# Redesigning a nanobody against a DUF1844 protein

The target was a DUF1844 domain-containing protein, or possibly one domain of it, from an unclassified Desulfuromonas: MRISDRYRMVFDAISGHLARMRQAEQEKTAGVLDCIANAVSELRAQLETVGEIPQIKLEQRLAPILLSVHALLDRARVLLEADGCNDDAAAIWELEQQIYRLLNDL

The starting binder was a 116-residue nanobody: QVQLVESGGGLVQPGGRLRLSCAASGFTGSPEVMQWYRQSPGTERELVAAIIGKRGFIDYGDSVKGRFTISRDNAKTTVYLEMNSLKPEDTATYYCSAHYKKQRYWGRGTQVTVSS

Computed backbone of the complex, before any changes:
């Protein structure tokens, strides 16, 4: 699978999770939703052009974005764990793993 | 059993330097992610620095870029945080964190106090 395809899949997974959290009737801390929304925004900025990045440039172009996204998701997870929201924290951890795997394969 | 033990904290004057260490034990390989977080009373834990993956991708929090350096030893069992140009705003408890085999581990923390 191409790195650009995997990047789009990560975007879709995080965006889908944000949408599900916003539809939930449970109250979330504003910091959690802001972190995830910012992660989506960071990924979106490269989304339309990720398929045009030459293979030799993939790490240079994508690693900063994926590191920022990982940091935002990790902050959201720390907040969720502190509030005892373990199911939501586990879901964020699964998204962090997707970021980790993509970073390793650049 | 997995353990993370921080050391190297202390009291230092503004503009000073400290080196924190985090010794990881109980891992059968290297952790996937090793990080430093910090927390001041009344605030949330914030990311300071991270080393991610076998290739060692490094990230820093905005407030410490250019002043702090994260590194790890060749065996990937100890992570360091070199802190330069310390400011009163850097005063916090510093926690080591690791992601290993689908779990996050925290150390107990080491106190850093920057005061004249």
């Amino acid at each position: 699978m191409r790195i650009s395809d995997r990047y789009r899949m990560v975007f879709d997974a995080i965006s889908g999770h944000l949408a599900r959290m916003r539809q939930a009737e449970q109250e979330k801390t504003a910091g959690v939703l802001d972190c995830i929304a910012n992660a989506v925004s960071e990924l979106r900025a490269q989304l339309e052009t990720v398929g045009e990045i030459p293979q030799i440039k993939l790490e240079q172009r994508l690693a900063p974005i994926l590191l920022s996204v990982h940091a935002l998701l990790d902050r959201a997870r720390v907040l969720l764990e502190a509030d005892g929201c373990n199911d939501d924290a586990a879901a964020i951890w699964e998204l962090e793993q997707q970021i980790y795997r993509l970073l390793n394969d650049l | 059993q997995v353990q993370l033990v921080e050391s190297g904290g202390g009291l230092v004057q503004p503009g000073g330097r400290l080196r924190l260490s985090c010794a990881a034990s109980g891992f059968t390989g290297s952790p996937e992610v090793m990080q430093w977080y910090r927390q001041s009373p009344g605030t949330e834990r914030e990311l300071v620095a991270a080393i991610i993956g076998k290739r060692g991708f490094i990230d820093y929090g905005d407030s410490v870029k250019g002043r702090f350096t994260i590194s790890r030893d060749n065996a990937k069992t100890t992570v360091y945080l070199e802190m330069n140009s310390l400011k009163p705003e850097d005063t916090a408890t510093y926690y080591c964190s690791a992601h290993y085999k689908k779990q996050r581990y925290w150390g107990r923390g080491t106190q850093v106090t920057v005061s004249s």

The site was almost entirely helical, running along target residues E59 to E81 and W93 to L106. It offered nonpolar surfaces at A63, L67, A71, V78, W93, Y100 and L103, among polar side chains such as E59, H70, D74, R77, Q97 and N104. The nanobody covered it with all three CDR loops and part of its framework. Residues are numbered sequentially along each chain, not by an antibody scheme.

All structures here were predicted, and the effect of each sequence change was inferred from the computed interface rather than measured. Each step made one or more substitutions in the parent sequence, meaning the best design up to that point, and was compared with it.

Step 1. V33G+K102L+R104G was strongly disfavored by the calculation. In the parent, V33 of CDR1 lay against target Y100, while in CDR3, K102 rested on target W93 and R104 formed a salt bridge with target D74. The variant could not be placed reliably on the target. The glycines removed packing surface and a charge pair, but the individual costs could not be separated.

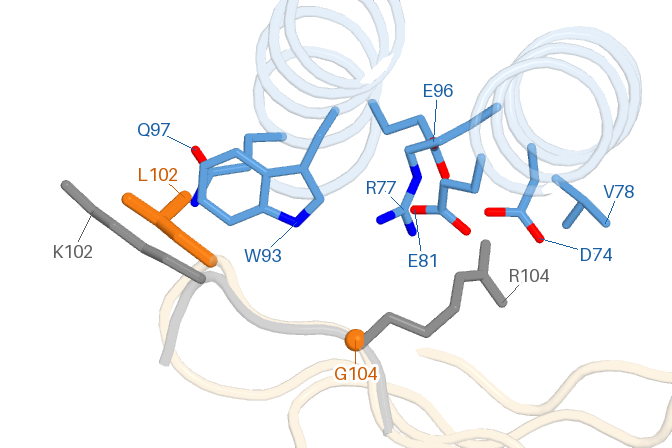
R104G and K102L overlaid on the parent's pose near target D74, R77 and W93, with old side chains in gray, new ones in orange and target residues in blue. These views use one predicted model apiece and draw its polar contacts as dashes; the text counts only contacts that most of the models share.

Step 2. With I52K, predicted affinity was much lower. The CDR2 isoleucine had nestled against target L67, H70 and Y100, and the lysine variant had no convincing binding mode. Burying a positive charge among these largely nonpolar surfaces, with no acidic partner, was probably costly.

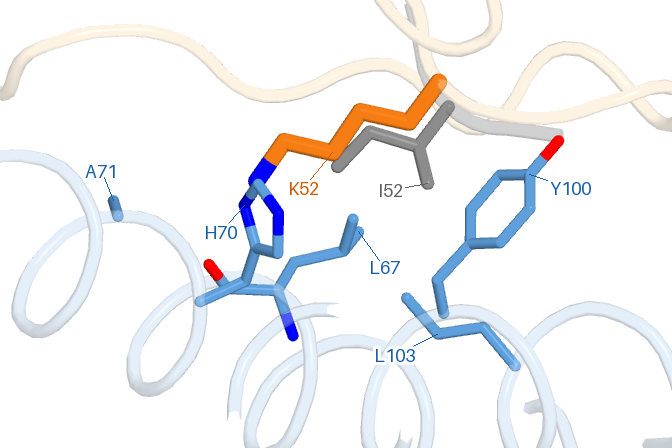
I52K beside target L67, H70 and Y100.

Step 3. K54S left the modelled interface essentially unchanged, and the parent was kept. This CDR2 position hydrogen-bonded to target N104 through its backbone, which serine did just as lysine had. The long, charged side chain apparently added little.

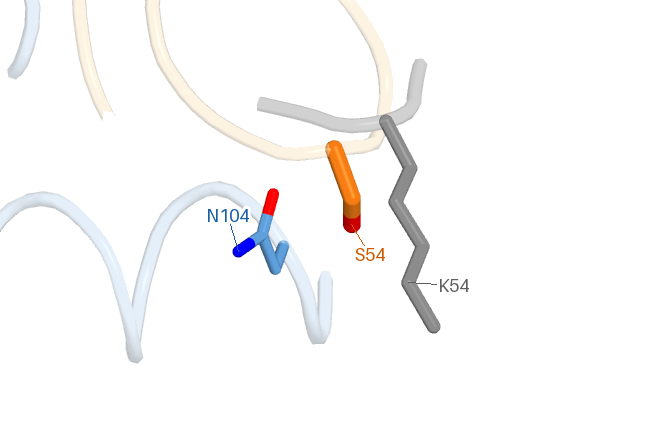
K54S next to target N104.

Step 4. G53L scored far below the parent. The CDR2 glycine only grazed target Y100 and N104, yet with leucine there the prediction found no dependable complex. The loop may have needed glycine's backbone freedom, or there may have been no room for a side chain.

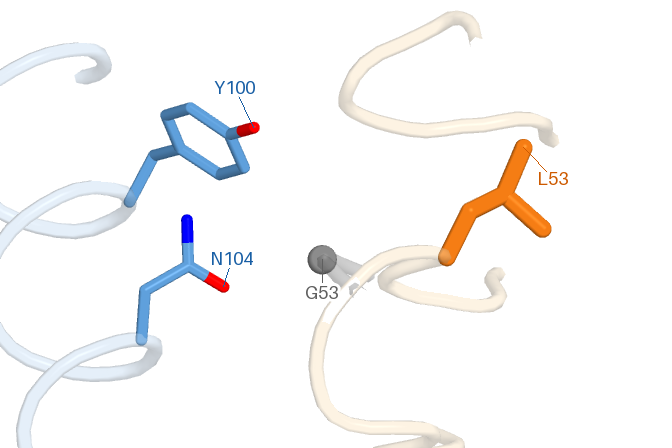
G53L overlaid on the parent's pose, with target Y100 and N104.

Step 5. R55L+Q103D+R104L was expected to reduce affinity sharply. Binder R55, in CDR2, had paired with target E59 and hydrogen-bonded to the backbone of target L106. Binder R104 had paired with target D74, while Q103 merely brushed target W93. Leucine could replace neither salt bridge, a plausible reason why the variant's placement was left uncertain.

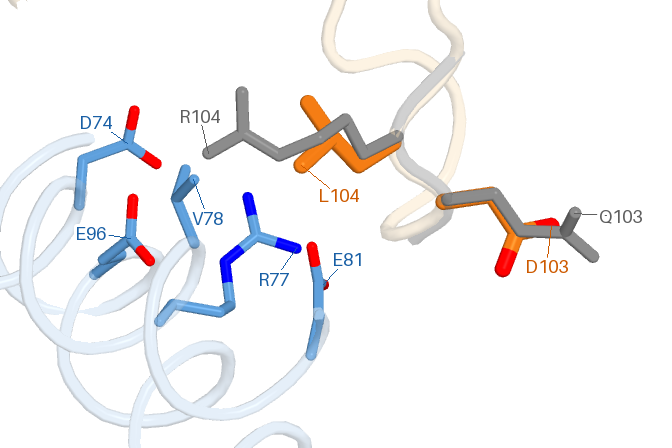
R104L and Q103D overlaid on the parent's pose near target D74, R77 and E96.

Step 6. R55G alone made the modelled interface deteriorate severely, leaving no trustworthy pose. Glycine offered no charge for target E59 and no side chain to reach the L106 backbone. This suggested that the arginine anchored CDR2 at that end of the site, though added loop flexibility may also have mattered.

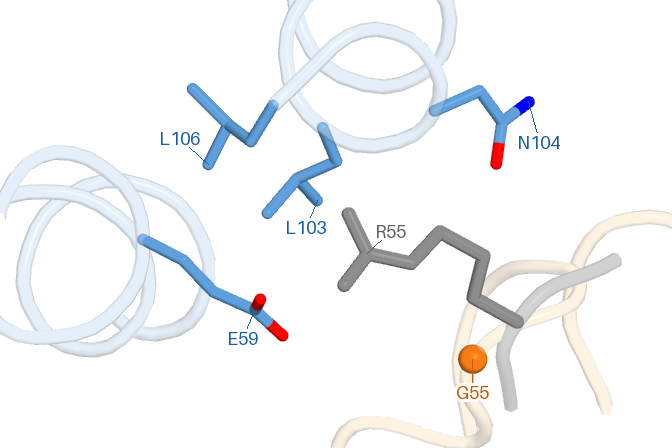
R55G with target E59, N104 and L106.

Step 7. V33T+D59E+K102R scored below the parent. Binder T33 still lay against target Y100. In CDR2, the longer glutamate at binder position 59 left target L67 and hydrogen-bonded to target H70 and Y100. Binder R102 lost the contact with target W93 and sat near the like charge of target R101. Elsewhere, binder Q35, Y37 and I52 lost their respective contacts with target D74, V78 and H70. The new hydrogen bonds seemingly did not make up for these changes.

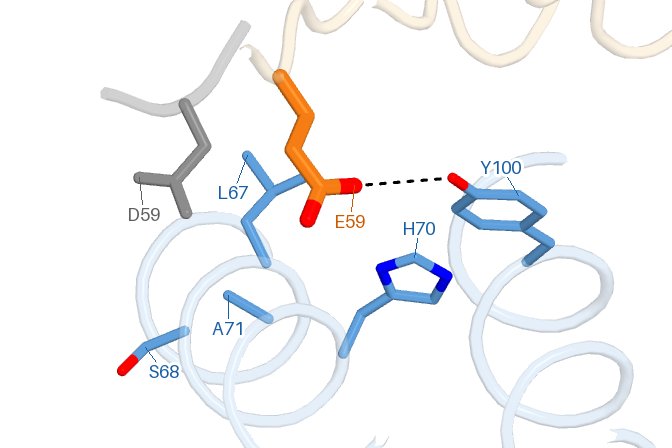
D59E among target L67, H70 and Y100.

Step 8. The calculation heavily disfavored F57V+H99K. In CDR2, the ring of F57 had spread across target E59, A63, L67 and L103, and in CDR3, H99 had hydrogen-bonded to target R77. No credible complex emerged. Valine was probably too small for that patch, and lysine would have brought a positive charge toward the arginine. Either could have been responsible.

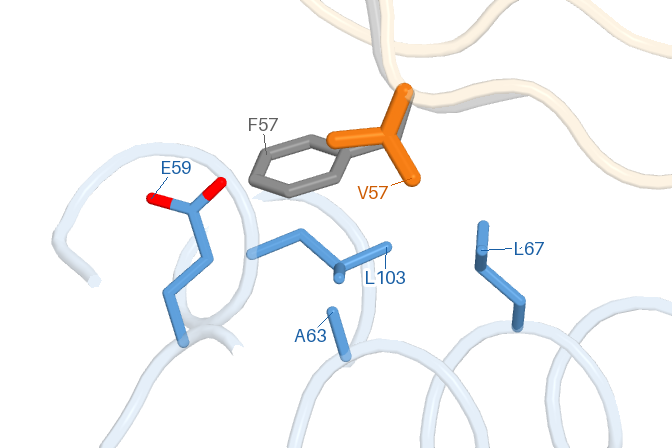
F57V overlaid on the parent's pose, with target E59, A63, L67 and L103.

Step 9. Predicted affinity fell steeply with E32W+F57M+R104K. Binder E32, in CDR1, had leaned on target Y100, F57 had covered the patch around target L67, and R104 had bridged to target D74. Although methionine remained hydrophobic and lysine remained positive, the binder found no well-defined position. The shapes of the original side chains may have mattered, or tryptophan may have been too bulky.

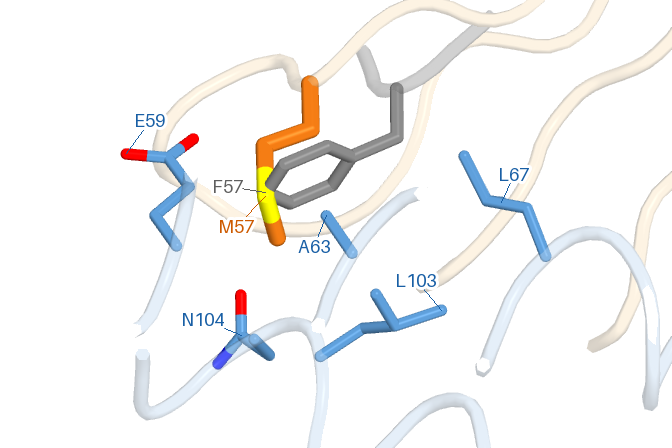
F57M with target A63, L67 and L103.

Step 10. G53L+K102Q was expected to weaken binding greatly. It replaced the glycine beside target Y100 and N104 and the lysine resting on target W93, and gave no reliable pose. Since G53L had done the same by itself in step 4, little could be learned about the glutamine.

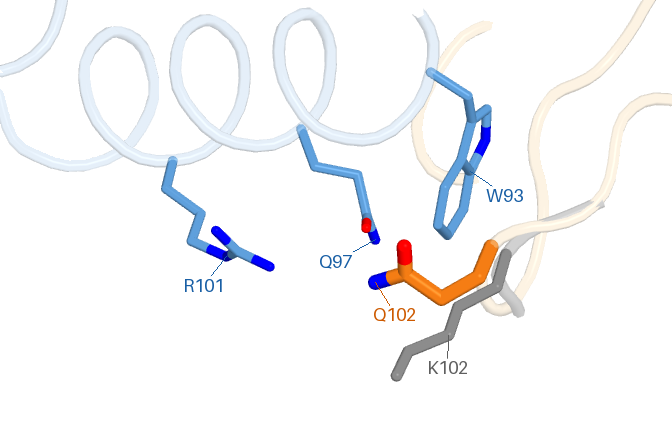
K102Q overlaid on the parent's pose near target W93, Q97 and R101.

Step 11. Q35M+K54V+R104L scored about level with the parent and was not carried forward. The nanobody adopted a different pose. In CDR1, M35 packed against target Y100 where glutamine had hydrogen-bonded to target D74. Binder L104 traded the D74 salt bridge for contact with target W93, and V54 only skimmed target N104. Hydrophobic packing appeared to offset the lost polar bonds, so R104 was dispensable in at least this arrangement.

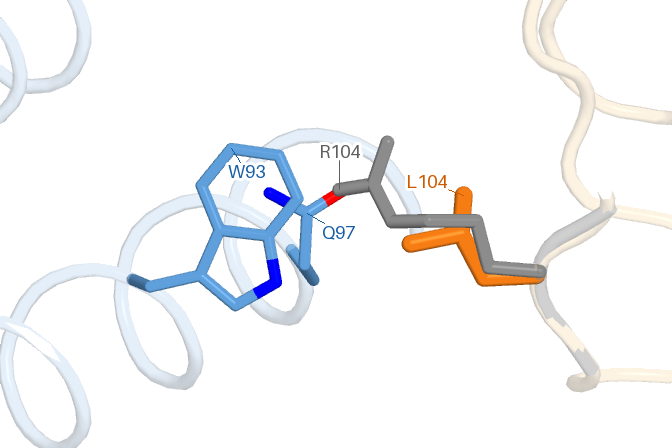
R104L near target W93 and Q97, with the old binder overlaid on the new pose.

Step 12. Under I52T, the modelled interface deteriorated markedly. Threonine left target L67, H70 and Y100 for target N104, and the pose shifted. New contacts appeared, including binder E44 with target A82 and binder R104 with target W93, but binder E32, Q35 and Y37 lost their respective contacts with target Y100, D74 and V78. Together with step 2, this suggested that position 52 needed a sizeable nonpolar side chain to seat the binder.

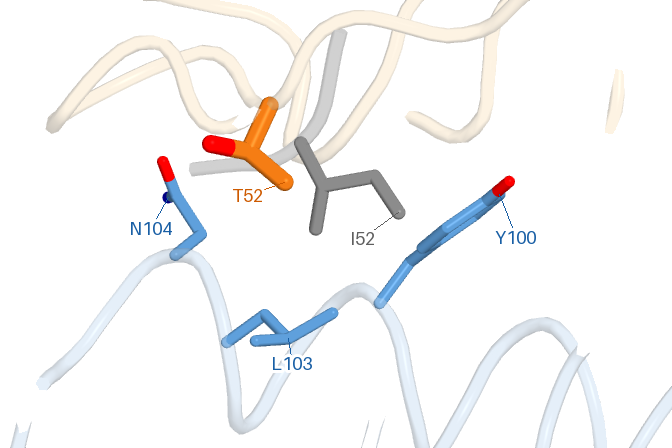
I52T near target Y100, L103 and N104, with the old binder overlaid on the new pose.

Step 13. E32D+Q103A scored well below the parent, by a wide margin. The shorter aspartate left target Y100 and hydrogen-bonded to target N104, while alanine gave up a faint contact with target W93. Binder H99 gained a hydrogen bond to target Q97 and binder R104 reached W93. However, the same Q35, Y37 and I52 contacts disappeared as in step 7, suggesting a poorer fit along the helix bearing target H70, D74 and V78.

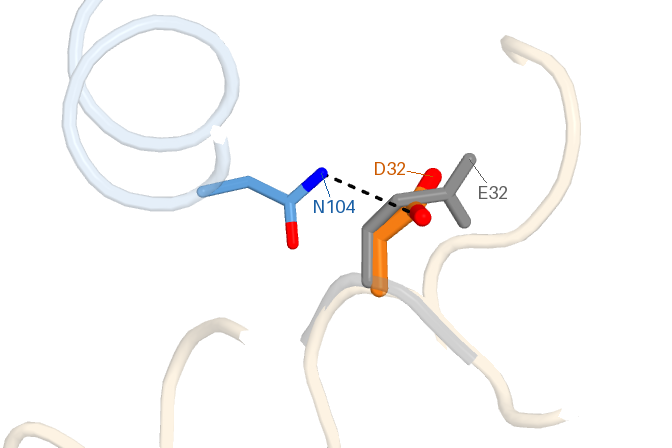
E32D beside target N104, with the old binder overlaid on the new pose.

Step 14. For G53L+F57R+Q103R, predicted affinity was far lower, and the binding mode was unresolved. Arginine replaced both the ring covering target A63, L67 and L103 and the glutamine at the edge of target W93. A charge seemed ill suited to the former patch, but G53L alone could account for the result.

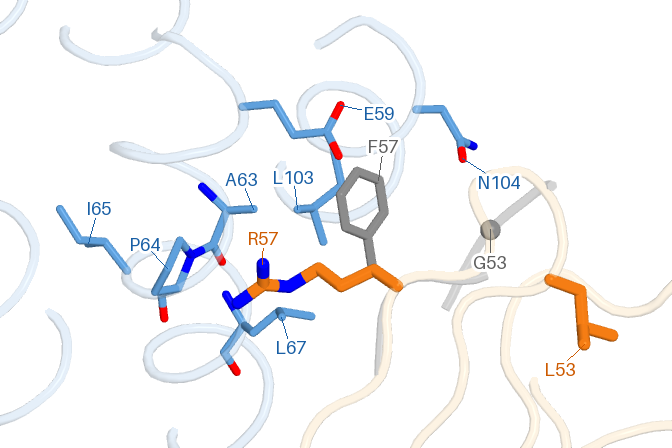
F57R and G53L overlaid on the parent's pose near target E59, L67, L103 and N104.

Step 15. E32Y+I52F+K54S was favored by the calculation and became the parent sequence. Binder Y32 kept the contact with target Y100, and also packed against and hydrogen-bonded to target Q97. F52 occupied isoleucine's place against target L67, H70 and Y100, and S54 hydrogen-bonded to target N104. Binder R55 gained a bond to the N104 backbone, while framework W106 lost touch with target V78. As K54S had been neutral alone, the aromatic residues were the likelier source of the gain, though neither was tested separately.

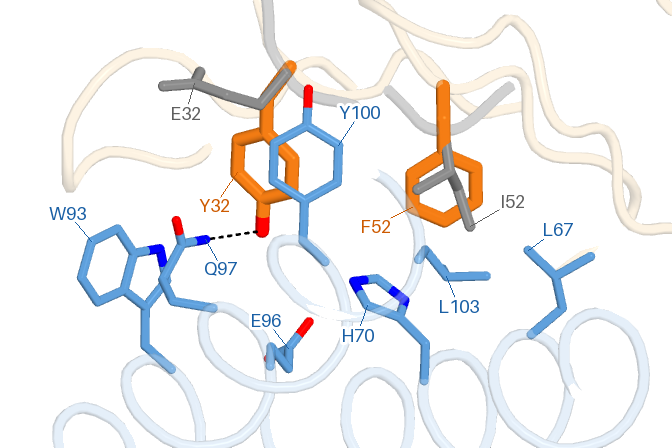
I52F and E32Y with target L67, H70, Q97 and Y100.

Step 16. D59F improved the modelled interface and was carried forward. The binder's aspartate had touched only target L67, whereas phenylalanine extended across target L67, S68 and A71. Binder W106 also regained its contact with target V78. This uncharged, mostly hydrophobic stretch of helix probably suited a flat ring better than a carboxylate.

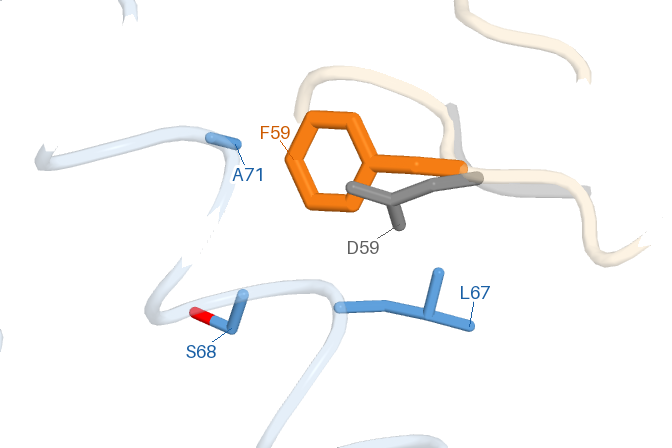
D59F against target L67, S68 and A71.

Step 17. Y32F+G53D was expected to reduce affinity substantially. In the current parent, Y32 hydrogen-bonded to target H70 and Q97 and packed against both, as well as target Y100. Without the hydroxyl, F32 retained only the Y100 contact. Binder D53 made no lasting contact, where glycine had lightly touched Y100. The lost hydrogen bonds and the replacement of glycine were both plausible causes.

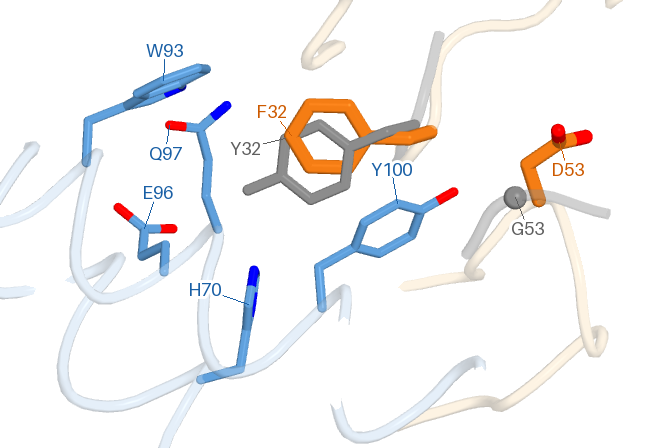
Y32F and G53D near target H70, Q97 and Y100.

Step 18. S54F+H99Q scored above the parent and replaced it. Binder S54 had by then only a slight contact with target Y100, while F54 packed against target N104. Binder Q99 preserved the hydrogen bonds that histidine made in this parent to target D74 and R77, though not its packing on target W93. An amide can both donate and accept, which suits such an oppositely charged pair. The backbone of binder G53 also gained a hydrogen bond to Y100. Neither substitution could be credited alone.

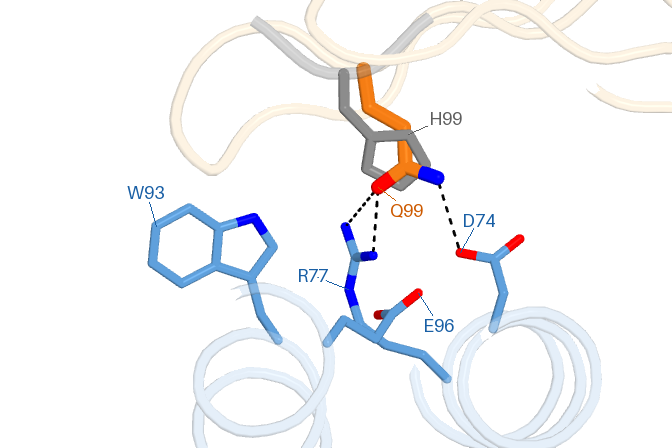
H99Q with target D74, R77 and W93.

The best design overall came from step 18 and differed from the start by E32Y+I52F+K54F+D59F+H99Q. Its interface was confidently modelled, and its predicted affinity was much higher than that of the starting nanobody.

Its sequence was: QVQLVESGGGLVQPGGRLRLSCAASGFTGSPYVMQWYRQSPGTERELVAAIFGFRGFIFYGDSVKGRFTISRDNAKTTVYLEMNSLKPEDTATYYCSAQYKKQRYWGRGTQVTVSS

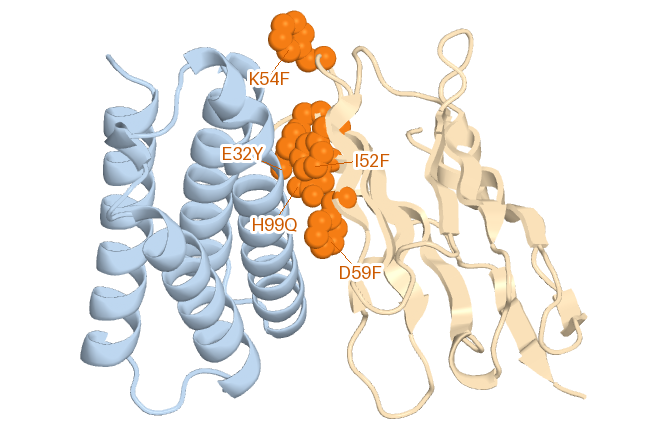
The final complex, with the target in pale blue, the binder in pale orange and the side chains that differ from the start as orange spheres.

For this target, the predictions favored broad nonpolar coverage of the surface around target L67 and Y100. Phenylalanines at binder positions 52, 57 and 59 all met L67 and together covered target A63, A71, Y100 and L103. Tyrosine at binder position 32 combined packing on Y100 with hydrogen bonds to target H70 and Q97. Position 54 was more tolerant, accepting lysine, serine or phenylalanine.

Around that core, the favored design matched the target's charges. Binder R55 paired with target E59, and binder R104 with target D74 and E81, despite the nearby target R77. Binder Q35, Y37 and Q99 also hydrogen-bonded to D74, with Q99 reaching R77 too. Framework Y37, E44, L47 and W106 covered target A71, V78 and L79, and binder K102 rested on target W93.

The predictions argued most directly against a charged or small polar residue at binder position 52, a bulky replacement for G53, and loss of the R55 side chain. Every replacement of F57 was also disfavored, although always alongside other substitutions. Overall, the calculation favored aromatic side chains over the hydrophobic patch, glycine at position 53, and polar partners for the target's acids.